# Mutating a nanobody against a nuclear transport factor 2 family protein

The target, a nuclear transport factor 2 family protein from Microbacteriaceae, presents a surface where a helix lies beside a set of β-strands. A nanobody covers this patch, which mixes hydrophobic side chains with glutamines and threonines. The structures and effects on binding described here are a prediction model's estimates, presumably sensible but never measured.

Target sequence: MPSISAALRDLLGATDLTVEDALTRHVADDYRQSTDGTWIDRAAFAAQLTQLRGFVEHIDIEVKGELTQGASYAERHVITVTGRDGSTGSQEVYLFGEIAADGRFAWLEELTRALPTA

Starting nanobody: EVQLVESGGGVVQPGRSLRLSCAASGFTDSNNIMHWVRQAPGKGLEWIGNILPMNIRFYNPSLKSLVTISRDDSTNTLYLQMNSLRAEDTAIYYCAREDAEKSPSEEPYDSWGKGTLVTVSS

Computed backbone of the complex, before any changes:
Amino acid sequence: MPSISAALRDLLGATDLTVEDALTRHVADDYRQSTDGTWIDRAAFAAQLTQLRGFVEHIDIEVKGELTQGASYAERHVITVTGRDGSTGSQEVYLFGEIAADGRFAWLEELTRALPTA
Amino acid sequence: EVQLVESGGGVVQPGRSLRLSCAASGFTDSNNIMHWVRQAPGKGLEWIGNILPMNIRFYNPSLKSLVTISRDDSTNTLYLQMNSLRAEDTAIYYCAREDAEKSPSEEPYDSWGKGTLVTVSS
Repeated sequence: MPSISAALRDLLGATDLTVEDALTRHVADDYRQSTDGTWIDRAAFAAQLTQLRGFVEHIDIEVKGELTQGASYAERHVITVTGRDGSTGSQEVYLFGEIAADGRFAWLEELTRALPTA
Repeated sequence: EVQLVESGGGVVQPGRSLRLSCAASGFTDSNNIMHWVRQAPGKGLEWIGNILPMNIRFYNPSLKSLVTISRDDSTNTLYLQMNSLRAEDTAIYYCAREDAEKSPSEEPYDSWGKGTLVTVSS
């Protein structure tokens, strides 16, 4: 079963995959994503991931809950990002989305809340 | 052409709050790591914090509870919210775009605004 936490490890974690290979594995060709109310397409998301990979040394994800019902997917997690400069930042993420017929994510909508202290 | 224009500065009383804006043009703000930096009179540059794609945020530990960085992607604008302002917060405030090819341990910026002056005075 697909999971967003598994996808994020390929997209931003320590991985040999290119951004495009990770996207092809996890998201549909017409994928769209909203973070805090702004929708972007797959190409724009790829650009964001490329920038993030330049900053991120590693990520740690603690899944707090995950539900799949039919094509509908929901996950709540806390992600902690360690930057290459040694800094850390944490945020809680609530997301909802749809799994396409081929098992890749068709779209995701997420809300983020920065956690105090990282 | 890449441009960053800060606004929202002015004279404000101690204890008050102020929100600064940084209007970006020539690039998509949400695809970049953006920083707020300030320079008090006679002092060096002080990093305030940043915001990464997907809204991951990092703050200077000495300022963490006093500031919040956000952005509005529909207007390509970065914000700095400052609370409980003190006289030592008097400074020129700049937004800056991180150079994507720089080492994380060196935070040189490839674009800067001209700054907006905040004066905290009773």

Numbering is sequential along each chain and follows no antibody scheme. At the start, the binder's CDR2 loop makes most of the contact, reaching from the target's helical F45, L52 and F55 to its strand residues V81 and A114. Each variant mutates the best design so far and is ranked against it.

## L52I and S105R

The variant with L52I and S105R scores about level with the start, which is retained. Binder L52 rests against target L52 and F55, whereas isoleucine keeps only the former, and binder I56 gains target Q91. Position 105 has no steady contact as serine or arginine. A similar hydrophobic residue seems tolerated at binder position 52.

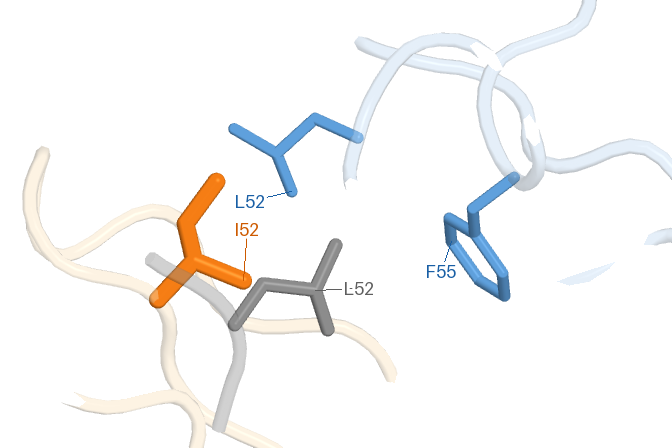
L52I beside target L52 and F55, with the old side chain gray, the new one orange and target residues blue. The close-ups each come from a single predicted structure, whose polar contacts are dashed; the text follows the consensus of the predictions, so the two can differ.

## N32D and P53W

Together, N32D and P53W score far below the start. Binder P53 had fitted against target Q48, Q51 and L52, while N32 grazed target Q51. The variant cannot be placed with confidence. Tryptophan may be too bulky against the helix, although the new charge could also contribute.

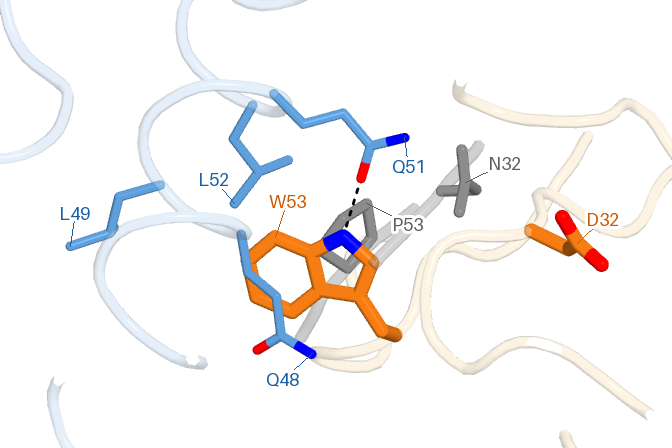
P53W and N32D with target Q48, L49, Q51 and L52.

## N31D and A100E

The pair N31D and A100E is computed to be favorable and is carried forward. Binder position 31 still only brushes target Q48, and both positions lose their faint contact with target Q51. Elsewhere, binder W47 meets target S87, M54 meets target L49, and Y59 forms a backbone-to-backbone hydrogen bond with target T88. The mutated residues' own contacts do not explain the gain, which may be indirect.

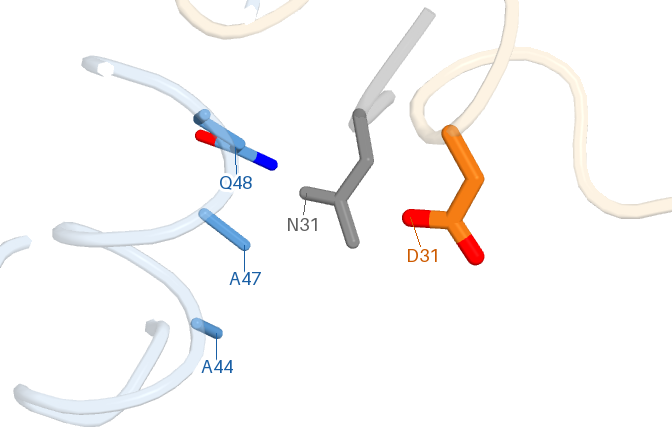
N31D near target A44, A47 and Q48.

## F58M and E98I

With F58M and E98I, the variant scores above the best design so far and replaces it. The pose shifts. Binder M58 keeps phenylalanine's contacts with target V81, S87 and T88, but trades T82 and G83 for F55 and G89. A flexible side chain may suit this space between helix and strands.

Binder position 98 loses a slight contact with target F55, though removing its charge might also help. Binder S30 and D31 gain hydrogen bonds to target Q48, while P53 and M54 give up some helix packing.

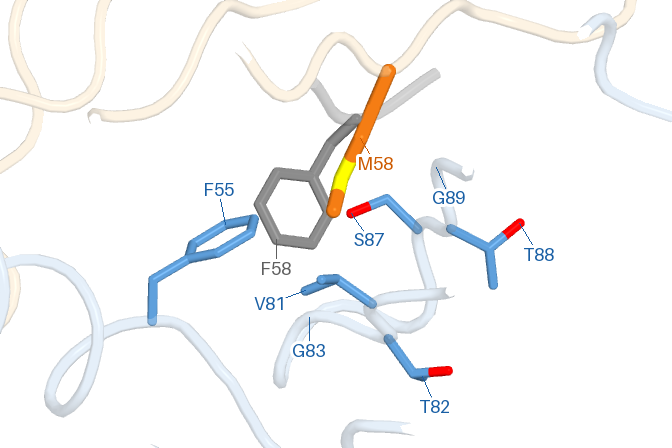
F58M among target F55, V81, S87, T88 and G89.

## P53S and P104Q

Introducing P53S and P104Q is computed to be unfavorable. Serine keeps proline's contact with target Q48 but loses target L52, and binder S30 and D31 lose their hydrogen bonds to Q48, despite gains elsewhere. Position 104 has no lasting contact either way, which suggests that proline's packing and rigidity are missed.

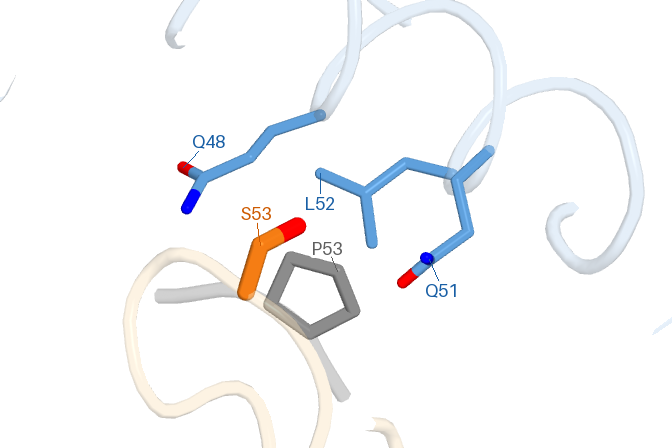
P53S facing target Q48, Q51 and L52.

## D31H and M58W

The D31H and M58W variant scores far below the best design so far. Histidine exchanges aspartate's hydrogen bond to target Q48 for packing against target A44 and A47. Tryptophan touches the same residues as methionine, so its bulk reaches no new partner. The lost bond, crowding or both may be responsible.

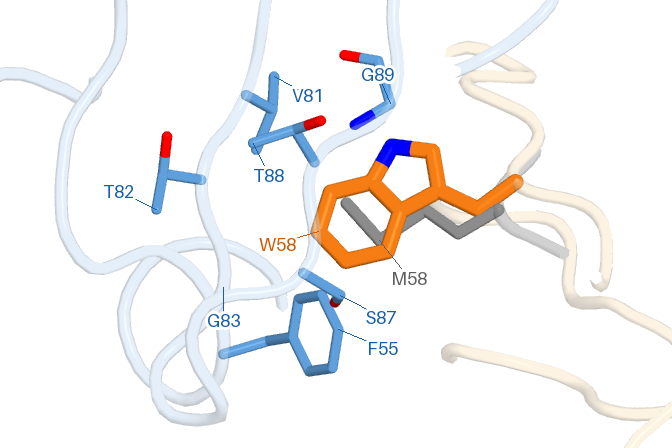
M58W among target F55, V81, S87, T88 and G89.

## S30A and M54L

Combining S30A with M54L is computed to be favorable, and both mutations are kept. Alanine preserves the hydrogen bond to target Q48, which comes from the binder's backbone. Leucine loses methionine's backbone bond to target Q91 but packs against target L52 as well as F45, plausibly filling this hydrophobic spot better. Binder I56 also gains target L52, and R57 gains hydrogen bonds to target Q91 and T112.

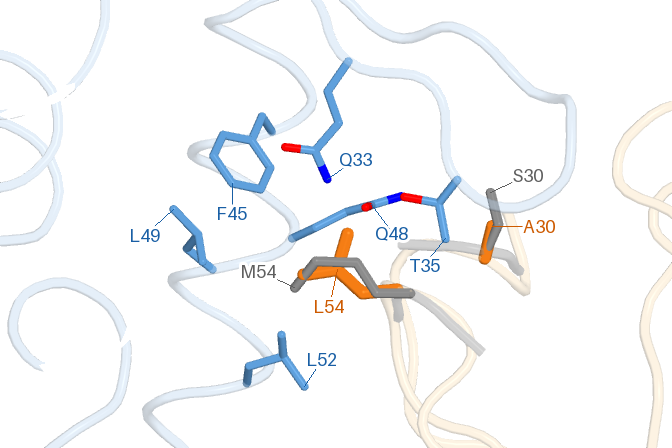
M54L and S30A with target F45, Q48, L49 and L52.

## A30Y and Y59V

A30Y with Y59V scores below the best design so far. Tyrosine at position 30 loses the backbone bond to target Q48, and binder D31 loses its bond there too. Valine replaces light contacts with target T88 and A114 by a backbone hydrogen bond to T88, apparently too little to compensate.

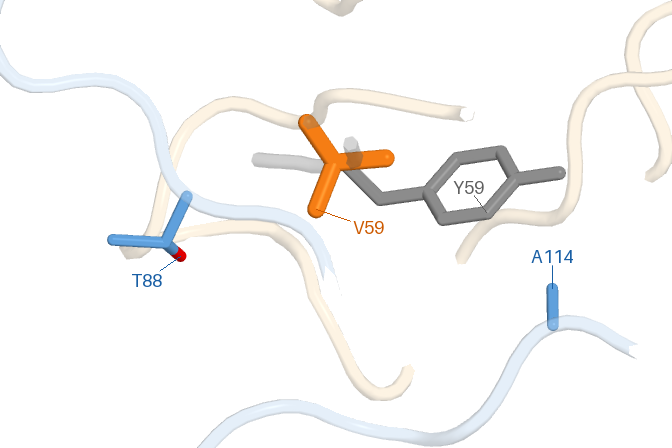
Y59V next to target T88 and A114.

## D31Q and L52K

The mutations D31Q and L52K are computed to be strongly unfavorable. Glutamine loses aspartate's hydrogen bond to target Q48. Lysine still lies against target L52 and F55, but a charge among these nonpolar side chains is probably costly. Binder P53, I56 and M58 also lose some packing.

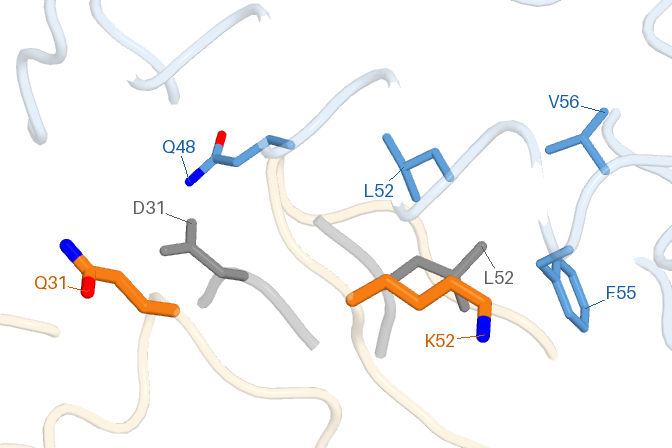
L52K and D31Q with target Q48, L52, F55 and V56.

## P53Q and I56S

Pairing P53Q with I56S gives a variant that scores far below the best design so far. Binder P53 had touched target Q48 and L52, and I56 had bridged target L52, V81 and Q91. No reliable pose emerges, perhaps because polar side chains cannot replace this hydrophobic packing.

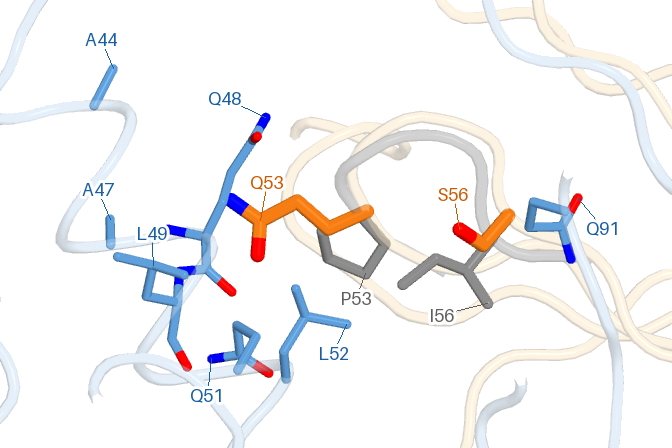
I56S and P53Q, overlaid on the earlier design's pose, with target Q48, L52 and Q91.

## L52D and R57L

L52D together with R57L is computed to be highly unfavorable. The binder's placement becomes uncertain, so only the old contacts offer clues. Aspartate would bring a charge to target L52 and F55, and leucine could not reproduce arginine's side-chain hydrogen bond to target T112.

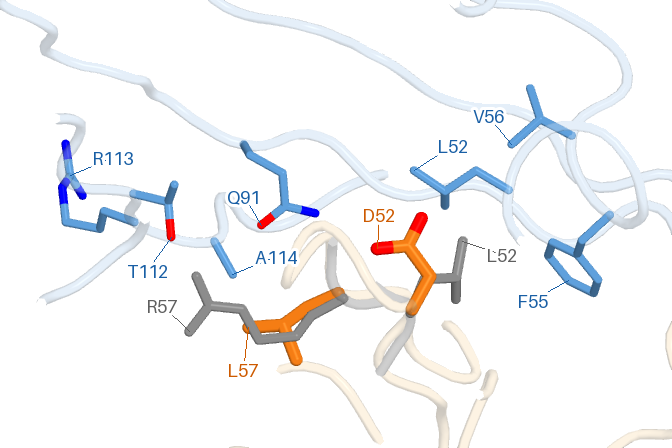
R57L and L52D, overlaid on the earlier design's pose, with target L52, F55, Q91 and T112.

## L52D and E100P

When L52D accompanies E100P, the variant scores far below the best design so far, again without a dependable pose. Binder E100 had only skimmed target Q51 and G54. The shared aspartate, replacing a leucine that covered target L52 and F55, is the likelier cause, although proline could distort CDR3.

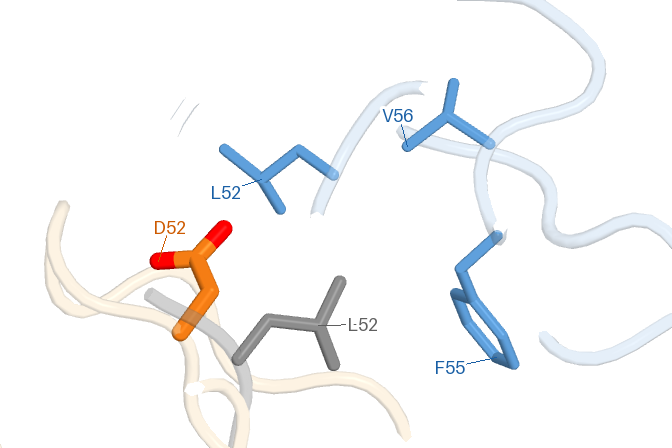
L52D beside target L52, F55 and V56.

## A30V and R57W

The combination of A30V and R57W is computed to be very unfavorable. Tryptophan stays against target A114 but loses arginine's hydrogen bonds to target Q91 and T112. Valine merely grazes target Q48, which loses its bonds to binder positions 30 and 31. Polar losses in either region could explain the result.

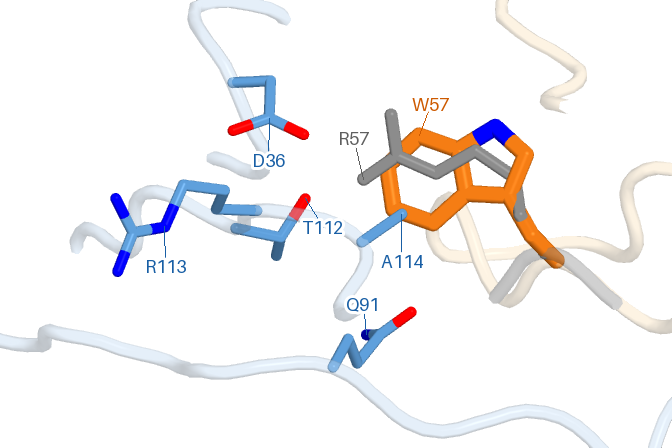
R57W near target D36, Q91, T112 and A114.

## M58Y and Y59F

With M58Y and Y59F, the nanobody scores far below the best design so far. Binder Y58 retains methionine's partners and adds a hydrogen bond to the backbone of target V81. F59 settles on target A114, which Y59 only brushed. However, binder W47 loses target S87 and I56 loses target Q91. A ring at position 58 may displace its neighbors, but the contacts hardly explain so large a drop.

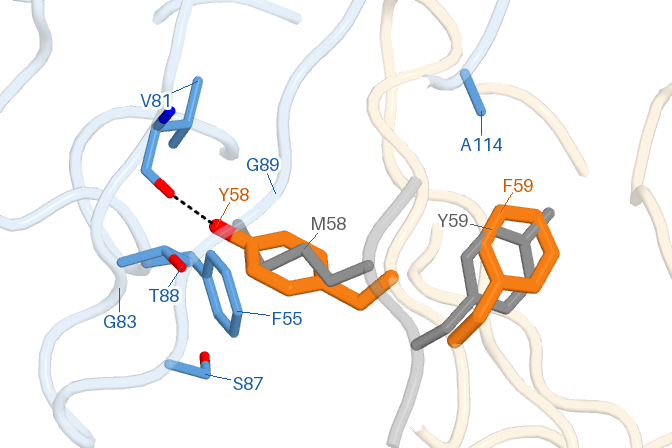
M58Y and Y59F with target F55, V81, S87, T88 and A114.

## L54R and R57E

L54R plus R57E is computed to be strongly unfavorable. Binder R54 leaves target F45 and L52 for hydrogen bonds to target T35 and Q91 and a salt bridge with target E110. Binder E57 loses the bonds to target Q91 and T112 and makes only glancing contacts. The new polar interactions seem unable to repay these losses.

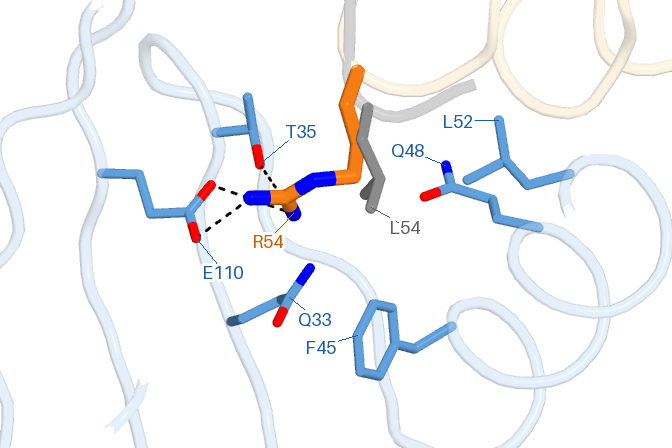
L54R among target T35, F45, L52 and E110.

## P53V and L54V

The variant carrying P53V and L54V scores far below the best design so far. Binder V53 keeps proline's contacts with target Q48 and L52, but the shorter V54 scarcely reaches target F45 and L52. Hydrophobicity alone appears insufficient: leucine's reach, proline's rigidity or both may matter.

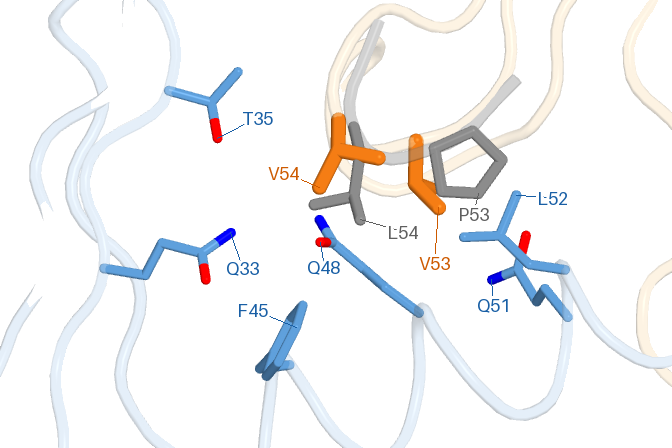
L54V and P53V with target F45, Q48, Q51 and L52.

## S30A, N31D, M54L, F58M, E98I and A100E together

The best design overall carries these mutations, scores far above the start and has a confidently predicted interface.

Final nanobody: EVQLVESGGGVVQPGRSLRLSCAASGFTDADNIMHWVRQAPGKGLEWIGNILPLNIRMYNPSLKSLVTISRDDSTNTLYLQMNSLRAEDTAIYYCARIDEEKSPSEEPYDSWGKGTLVTVSS

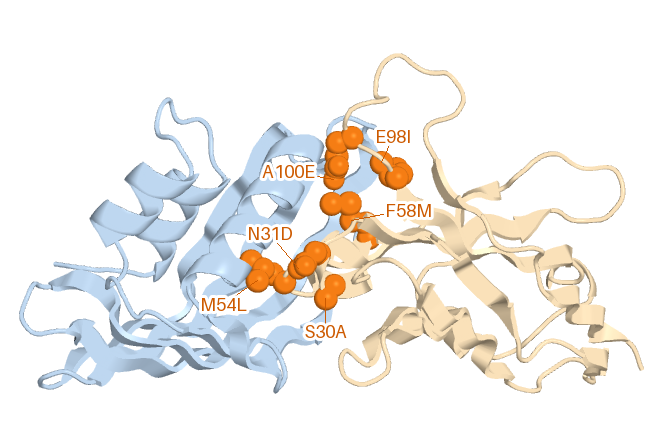
The whole complex, with the target pale blue, the binder pale orange and side chains that differ from the start as orange spheres.

Because the mutations come in pairs, preferences at single positions remain inferences. The predictions favor a hydrophobic CDR2 over target F45, L52, F55 and V81. On the binder, that means leucine or isoleucine at 52, proline at 53, leucine at 54, isoleucine at 56, and flexible methionine in preference to an aromatic ring at 58.

Around this core, they favor hydrogen bonds from binder R57 to target Q91 and T112, from binder N55 to target D36, and from binder D31 and the backbone of a small residue at 30 to target Q48. They disfavor charge at binder positions 52 and 54, shorter side chains at 54 and 56, and replacement of P53 or R57, even when new contacts appear elsewhere.